# Fitting a nanobody to a BolA/IbaG protein

A phenylalanine, the only aromatic residue in the target's C-terminal helix, offers a broad, nonpolar ring in a protein rich in charged side chains. The target is a BolA/IbaG family iron-sulfur metabolism protein from Xanthomonadales, and the binder is a nanobody. All structures and binding effects described here are computed, not measured.

Target sequence: MDSSVIHNLIAQGLPDAQVEVRGDDGVHFEALVVSAAFEGKLPLARHRMVYATLGELMGGAIHALSVRALTPVEAAARFQD

Starting nanobody: EVQLVESGGGLVQPGGSLRLSCAASGRTDSIFIMGWFRQAPGQEREFVALIFIKKGSTDYSDSAKGRFTISRDNAKNTVYLQMNSLKPEDTGVYFCAALDRSNWDLTYWGQGTQVTVSS

Predicted starting complex, target first:
Amino acid sequence: MDSSVIHNLIAQGLPDAQVEVRGDDGVHFEALVVSAAFEGKLPLARHRMVYATLGELMGGAIHALSVRALTPVEAAARFQD
Amino acid sequence: EVQLVESGGGLVQPGGSLRLSCAASGRTDSIFIMGWFRQAPGQEREFVALIFIKKGSTDYSDSAKGRFTISRDNAKNTVYLQMNSLKPEDTGVYFCAALDRSNWDLTYWGQGTQVTVSS
């Protein structure tokens, strides 16, 4: 599976999000998703929002996709550390 | 690698304006986010504004909203911070920063430019 497929699905399902997906081997993927919509939500709720954009694809790939779901403020905080 | 160089700082009276520039060079295609941070003496560095390179979306701290505007000139690999209605509380060293697209734990920092707002 091409990481661009995952990127496009997340971007379509969360249209205000900034999305980067990497996975050179086509099997193990990492996604960085930054959206104001995550504000006030616990990590599990954020991950569910991202997984929902992927639909049935997550059925076989849930343990092969790691997600960093951040608000814009949280993304800015990573510069400091 | 990416190098960031800030310019445009200076001394300005309250109510005045300044425009900061951050020129990026090197592997600039590896940049995902660029932003501005500031630090007053004895205080922690604080977020001011950021811009996402792909979509051009922006976000601001509460203290910057309505007064500061971040923008980017893609052709020059340069990010700007237009600061209006400056207050003494805005005094500090302003740093440009960038987050790497491929290594999300890797950040690049400039050396900073001094902004002083004083009558």

Numbering is sequential along each chain and follows no antibody scheme. Every substitution is made in the binder, and each step is compared with the current lead, the best design so far.

## CDR3 and CDR2

Step 1. The starting design has no reliable placement on the target, so its contacts are unknown. What does glutamine in place of Leu99, in CDR3, do?

Result: The design scores about level with the start and remains unplaced. The substitution is not kept.

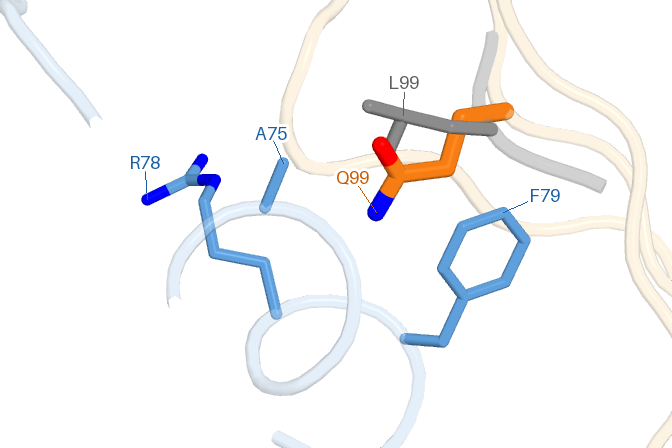
Glutamine in place of Leu99 near target Ala75, Arg78 and Phe79, with the old side chain gray, the new one orange and the target blue. Dashes in these pictures mark polar contacts in a single prediction; the text follows the consensus of the predictions, so the two can differ.

Step 2. What about serine in place of Leu50 in CDR2, with valine for Ala97, aspartate for Leu99 and glycine for Ser102 in CDR3?

Result: The calculation disfavors the set. The binding mode is still uncertain, so contacts offer no explanation.

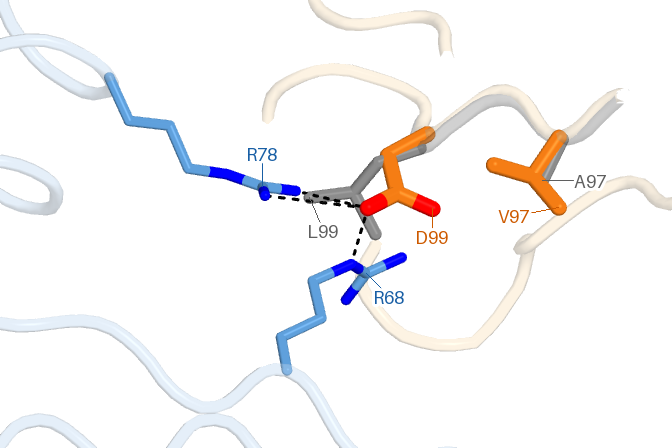
Aspartate for Leu99 and valine for Ala97 with target Arg68 and Arg78, the old binder overlaid on the new pose.

Step 3. How does the start respond to tryptophan in place of Phe52 in CDR2, plus glutamine for Leu99, aspartate for Ser102 and asparagine for Thr107?

Result: The set is predicted to strengthen binding and becomes the current lead, now with a well-defined placement. Trp52 lies against target Gln18, Val34 and Ala75, while Gln99 meets Phe79. The backbone of Asp102 hydrogen-bonds to target Arg22. Asn107 rests on Phe79 and hydrogen-bonds to the backbone of Arg78 and Phe79. Gln99 was not enough alone, and no single substitution can take the credit.

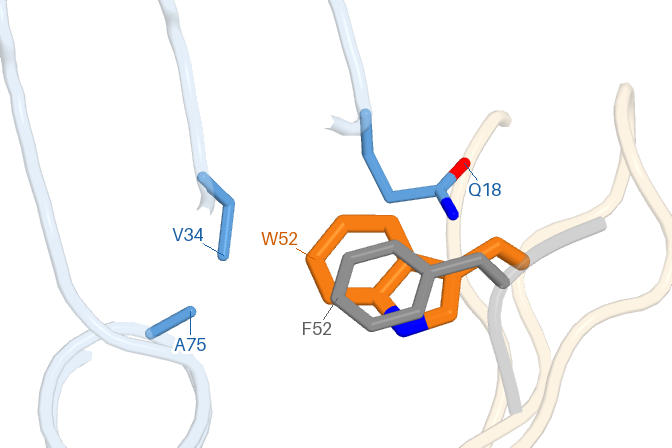
Tryptophan in place of Phe52 with target Gln18, Val34 and Ala75.

## CDR3 between strands and helix

Step 4. Binder Trp104 lies among target Glu20, Arg22, Glu30, Ala31, Leu32 and Arg68, and its backbone hydrogen-bonds to Arg78. Can isoleucine take its place?

Result: Isoleucine is predicted to weaken binding greatly, and the placement becomes unreliable. A small branched side chain probably cannot cover the strands as the flat indole does.

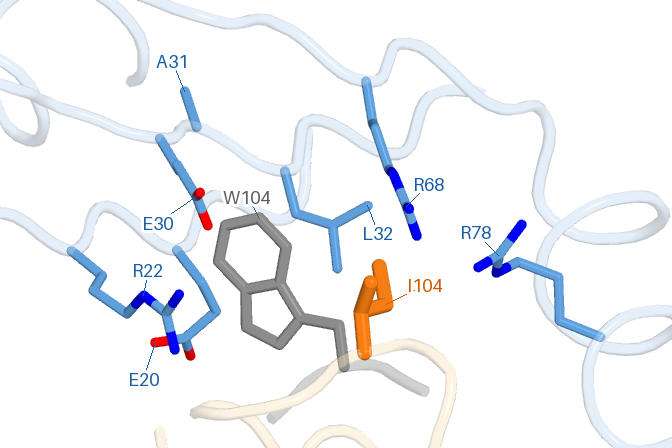
Isoleucine in place of Trp104 with target Glu20, Arg22, Glu30, Ala31, Leu32, Arg68 and Arg78.

Step 5. Binder Ala98 grazes target Phe79, Gln99 leans on it, and Arg101 lies against Glu20. What follows from phenylalanine in place of Ala98, leucine for Gln99, lysine for Arg101 and valine for Trp104?

Result: This design scores far below the current lead and cannot be placed with confidence. Losing the indole could be enough, though the other substitutions may contribute.

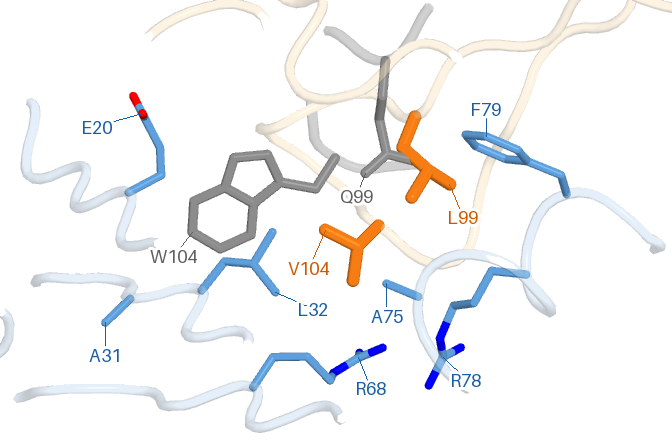
Valine for Trp104 and leucine for Gln99 with target Glu20, Ala31, Leu32, Arg68, Ala75, Arg78 and Phe79.

Step 6. Binder Asp105 forms salt bridges with target Arg68 and Arg78. What does the longer glutamate do in its place?

Result: Predicted binding is essentially unchanged, and Asp105 stays. Glutamate keeps the same salt bridges, suggesting that charge matters more than reach.

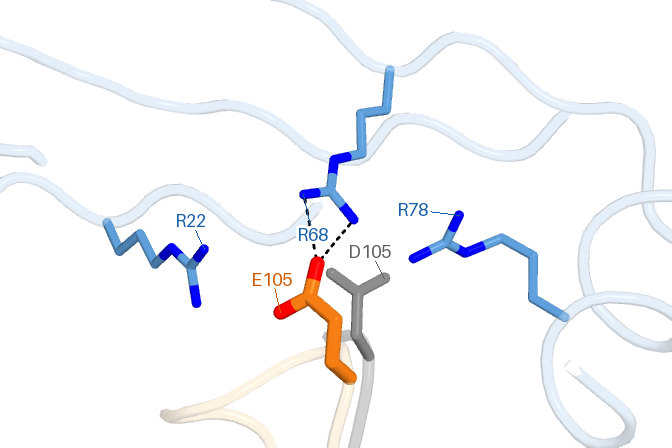
Glutamate in place of Asp105 with target Arg22, Arg68 and Arg78.

Step 7. Binder Ala98 makes only glancing contact with target Phe79. How does tyrosine fare there?

Result: Tyrosine is disfavored by the calculation, and the binding mode becomes uncertain. There may be no room for a ring at the base of CDR3.

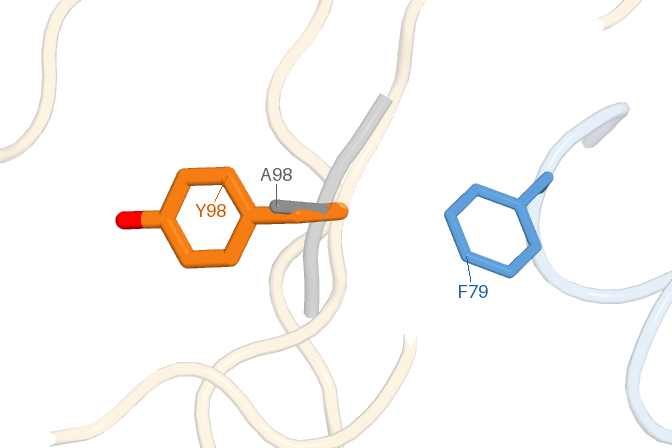
Tyrosine in place of Ala98 with target Phe79.

## The loops along the target's strands

Step 8. In CDR2, Lys55 touches target Gln18 and hydrogen-bonds to the backbone of Pro15 and Ala17. In CDR3, Asp102 bonds to target Arg22 through its backbone, and Asn103 brushes that arginine. What about arginine in place of both Lys55 and Asp102, with lysine for Asn103?

Result: The combination is predicted to weaken binding and has no dependable placement. Added positive charge beside Arg22 is a plausible cause, though not an isolated one.

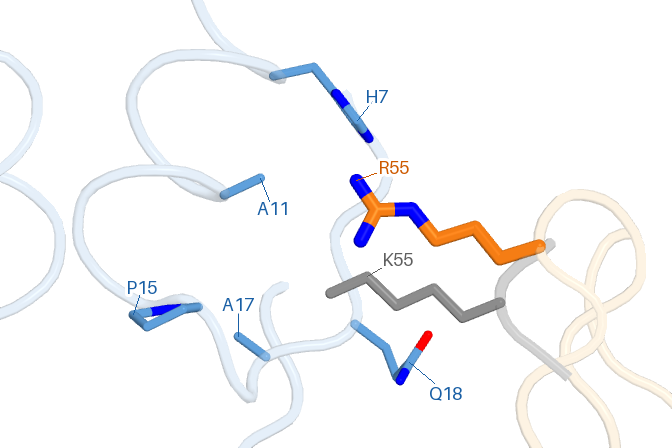
Arginine in place of Lys55 with target His7, Ala11, Pro15, Ala17 and Gln18.

Step 9. Binder Ala97 touches target Phe79, while Asp102 and Asp105 face the target's arginines. What happens with glycine in place of Ala97, serine for Asp102 and tyrosine for Asp105?

Result: The design scores below the current lead, with its position unresolved. Tyrosine cannot form the salt bridges of Asp105, and glycine removes a methyl from beside Phe79, so either could be responsible.

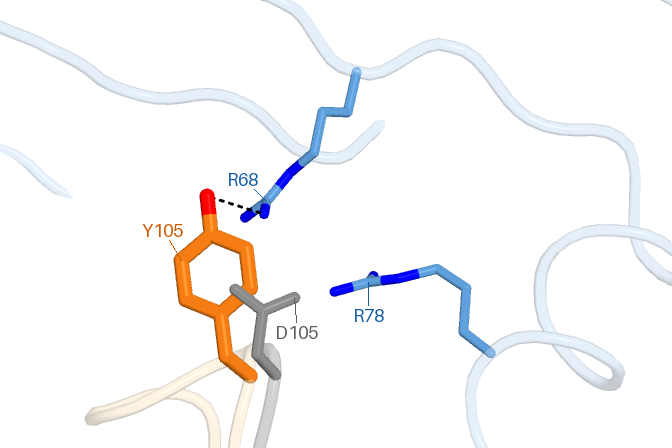
Tyrosine in place of Asp105 with target Arg68 and Arg78.

Step 10. Binder Arg101 lies against target Glu20. What does lysine in its place change?

Result: The calculation shows no clear preference, and arginine stays. Lysine only skims Glu20, so the arginine's closer contact seems to add little.

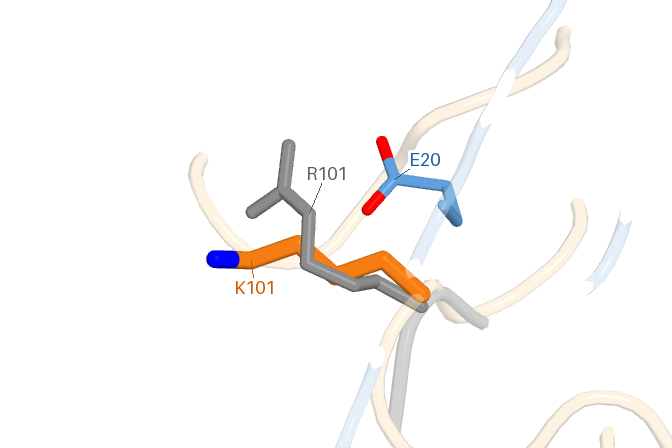
Lysine in place of Arg101 with target Glu20.

## Around the target's C-terminal helix

Step 11. Ile33, in the binder's CDR1, rests on target Phe79. How does the smaller, more polar threonine compare?

Result: It scores about the same and is not adopted. Threonine, branched at the same carbon as isoleucine, still reaches the ring.

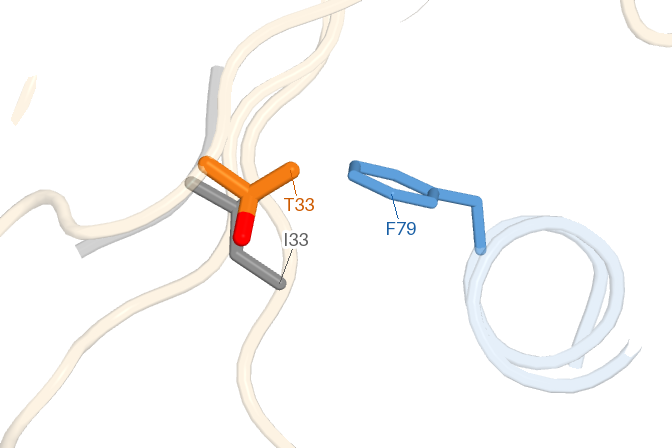
Threonine in place of Ile33 with target Phe79.

Step 12. Binder Trp52 covers target Gln18, Val34 and Ala75, Gln99 meets Phe79, and the Asp102 backbone bonds to Arg22. What about phenylalanine in place of Trp52, methionine for Gln99 and glutamate for Asp102?

Result: Predicted binding hardly moves, and the current lead stands. Phe52 keeps Gln18 and Val34 but loses Ala75, while binder Phe32 gains contact with Gln18. Met99 and Glu102 preserve their predecessors' contacts, so these positions appear to tolerate similar side chains.

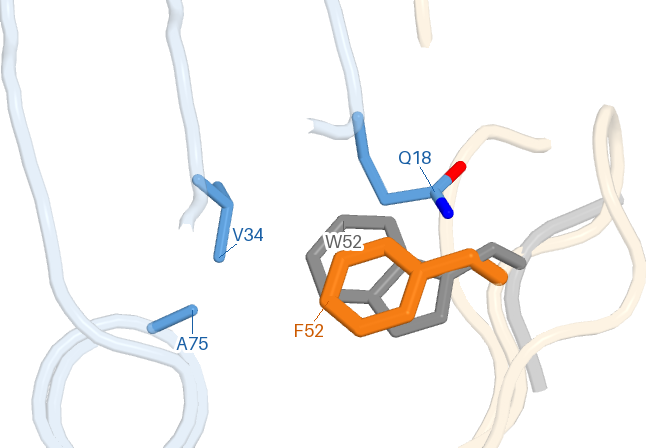
Phenylalanine in place of Trp52 with target Gln18, Val34 and Ala75.

Step 13. Binder Leu50 sits against target Ala76 and Phe79, Asp102 and Asp105 engage the arginines, and Asn107 bonds to the helix backbone. What comes of methionine in place of Leu50, tyrosine for Asp102, valine for Asp105 and leucine for Asn107?

Result: The set is strongly disfavored by the calculation, and no clear binding mode survives. Valine and leucine cannot make the salt bridges and side-chain hydrogen bonds of the residues they replace, a likely cost that cannot be separated from the rest.

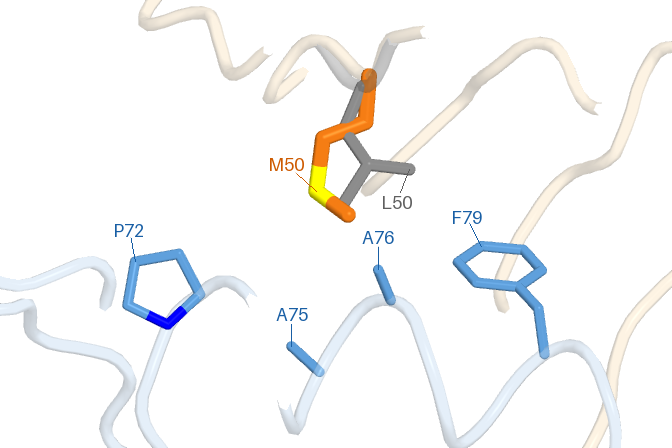
Methionine in place of Leu50 with target Pro72, Ala75, Ala76 and Phe79, the variant overlaid on the earlier design's pose.

Step 14. What if the only substitution is glycine in place of Leu50, the neighbor of target Ala76 and Phe79?

Result: The design scores far below the current lead and loses its defined placement. Removing the side chain probably leaves a gap against the helix and may loosen the binder's own strand.

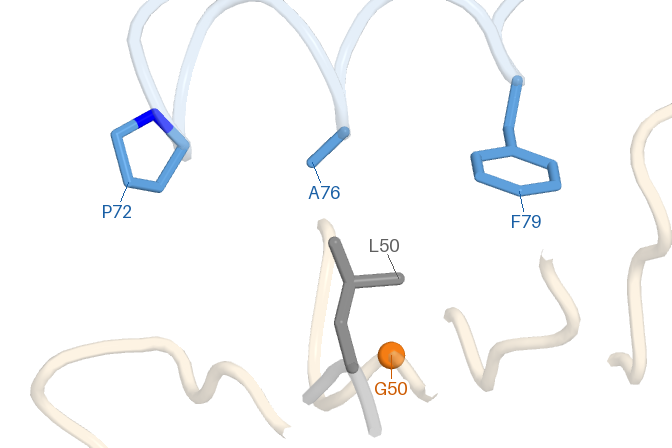
Glycine in place of Leu50 with target Pro72, Ala76 and Phe79.

Step 15. Binder Ile33 touches target Phe79. What does its isomer, leucine, do there?

Result: Leucine is favored by the calculation and is carried forward. Its partner is still Phe79, so the contacts alone do not explain the gain. Branching farther from the backbone may suit the ring better than the shape of isoleucine or threonine.

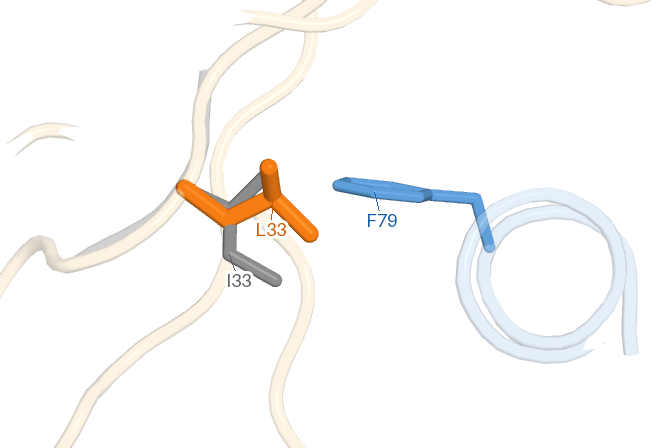
Leucine in place of Ile33 with target Phe79.

## CDR2 and the patch around His7 and Glu20

Step 16. Binder Lys55 hydrogen-bonds to the backbone of target Pro15 and Ala17. How does asparagine fare in its place?

Result: Asparagine is predicted to strengthen binding and joins the current lead. It hydrogen-bonds to target Gln18 instead, and a short amide may be cheaper to hold still than a flexible lysine.

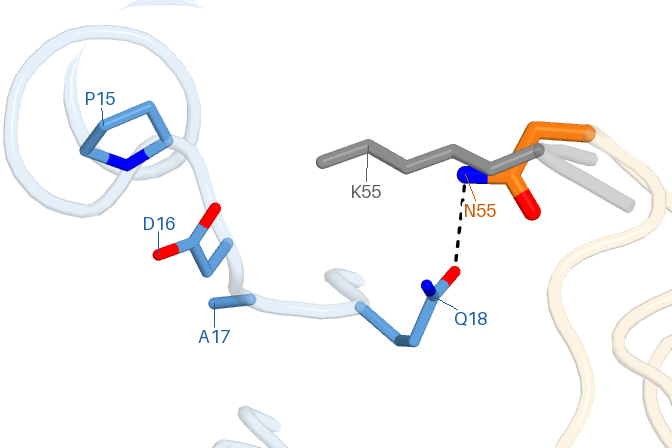
Asparagine in place of Lys55 with target Pro15, Asp16, Ala17 and Gln18.

Step 17. Binder Lys54 forms a salt bridge with target Glu20 and hydrogen-bonds to His7 and the Val19 backbone. Arg101 now just grazes Glu20 and Arg22, and the Asp102 backbone bonds to Arg22. What about arginine in place of Lys54, asparagine for Arg101 and tyrosine for Asp102?

Result: The design scores far above the current lead and replaces it. Arg54 gives up Val19 but keeps its bonds to Glu20 and His7, and now also lies against the histidine. Asn101 nestles against Glu20, hydrogen-bonds to it, and takes over the backbone bond to Arg22, which Tyr102 only brushes. Binder Asp59 loses contact with target Pro72. A closer fit around Glu20 and His7 may explain the gain, but the credit belongs to the set.

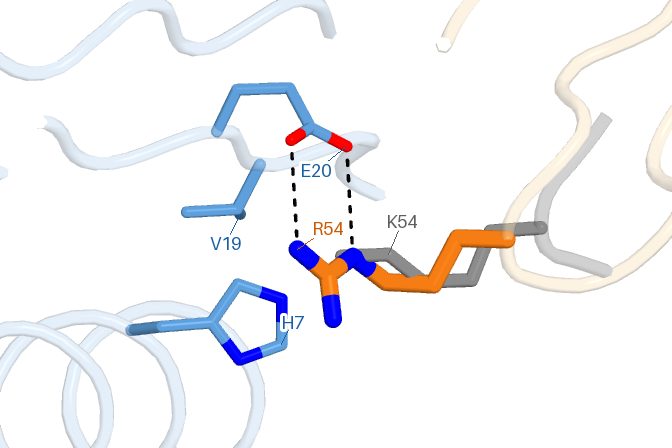
Arginine in place of Lys54 with target His7, Val19 and Glu20.

Step 18. Binder Arg54 spans target His7 and Glu20. What happens with histidine in its place?

Result: The calculation disfavors histidine, which makes only faint contact with Gln18 and Glu20. It is probably too short, and too seldom charged, to maintain the arginine's bonds.

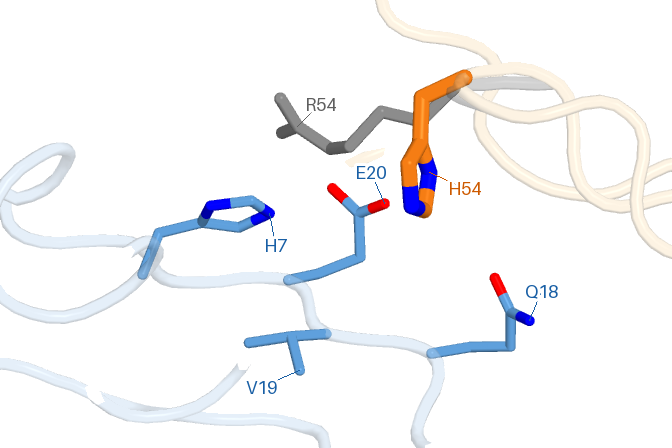
Histidine in place of Arg54 with target His7, Gln18, Val19 and Glu20.

Step 19. And what of methionine, long but uncharged, in place of the same Arg54?

Result: Methionine is predicted to weaken binding sharply, leaving the placement in doubt. Length alone appears insufficient without the charge and hydrogen-bond donors that lysine and arginine share.

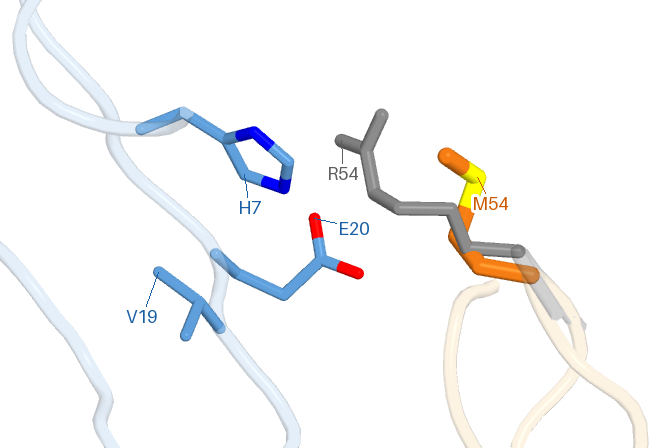
Methionine in place of Arg54 with target His7, Val19 and Glu20.

## The whole interface

The best design comes from step 17. It scores far above the start and has a confidently modelled interface. Its substituted residues are Leu33, Trp52, Arg54, Asn55, Gln99, Asn101, Tyr102 and Asn107.

Final nanobody: EVQLVESGGGLVQPGGSLRLSCAASGRTDSIFLMGWFRQAPGQEREFVALIWIRNGSTDYSDSAKGRFTISRDNAKNTVYLQMNSLKPEDTGVYFCAAQDNYNWDLNYWGQGTQVTVSS

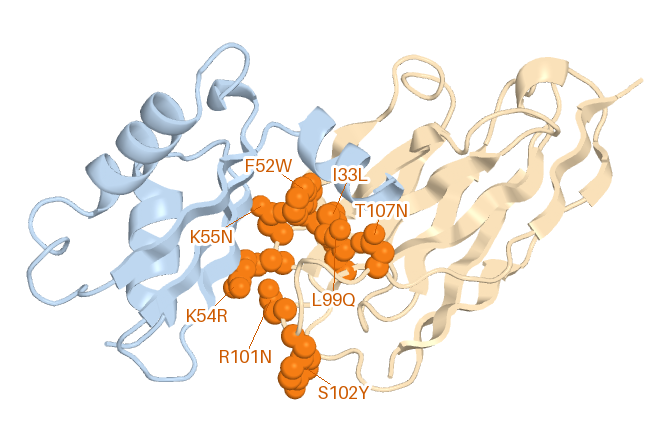
The final complex, with the target pale blue, the binder pale orange and side chains that differ from the start as orange spheres.

The predictions favor a binder that encloses target Phe79 while covering the neighboring strands. Around that ring they favor leucine at binder positions 33 and 50, alongside Ala97, Gln99 and the framework's Phe37 and Trp109, with Asn107 bonding to the helix backbone. Across the strands, they favor tryptophan at 104 and accept either tryptophan or phenylalanine at 52.

At the polar edges, the preferred designs have a long, positive side chain at 54 for target His7 and Glu20, an acid at 105 for Arg68, and short amides at 55 and 101 for Gln18 and Glu20. Position 102, whose contact was through its backbone, appears more permissive.

The predictions argue against shrinking Trp104, stripping Leu50 of its side chain, putting a ring at 98 or removing the charge at 54. Less certainly, since these came only in combinations, they also disfavor losing the acid at 105 or adding positive charge beside target Arg22.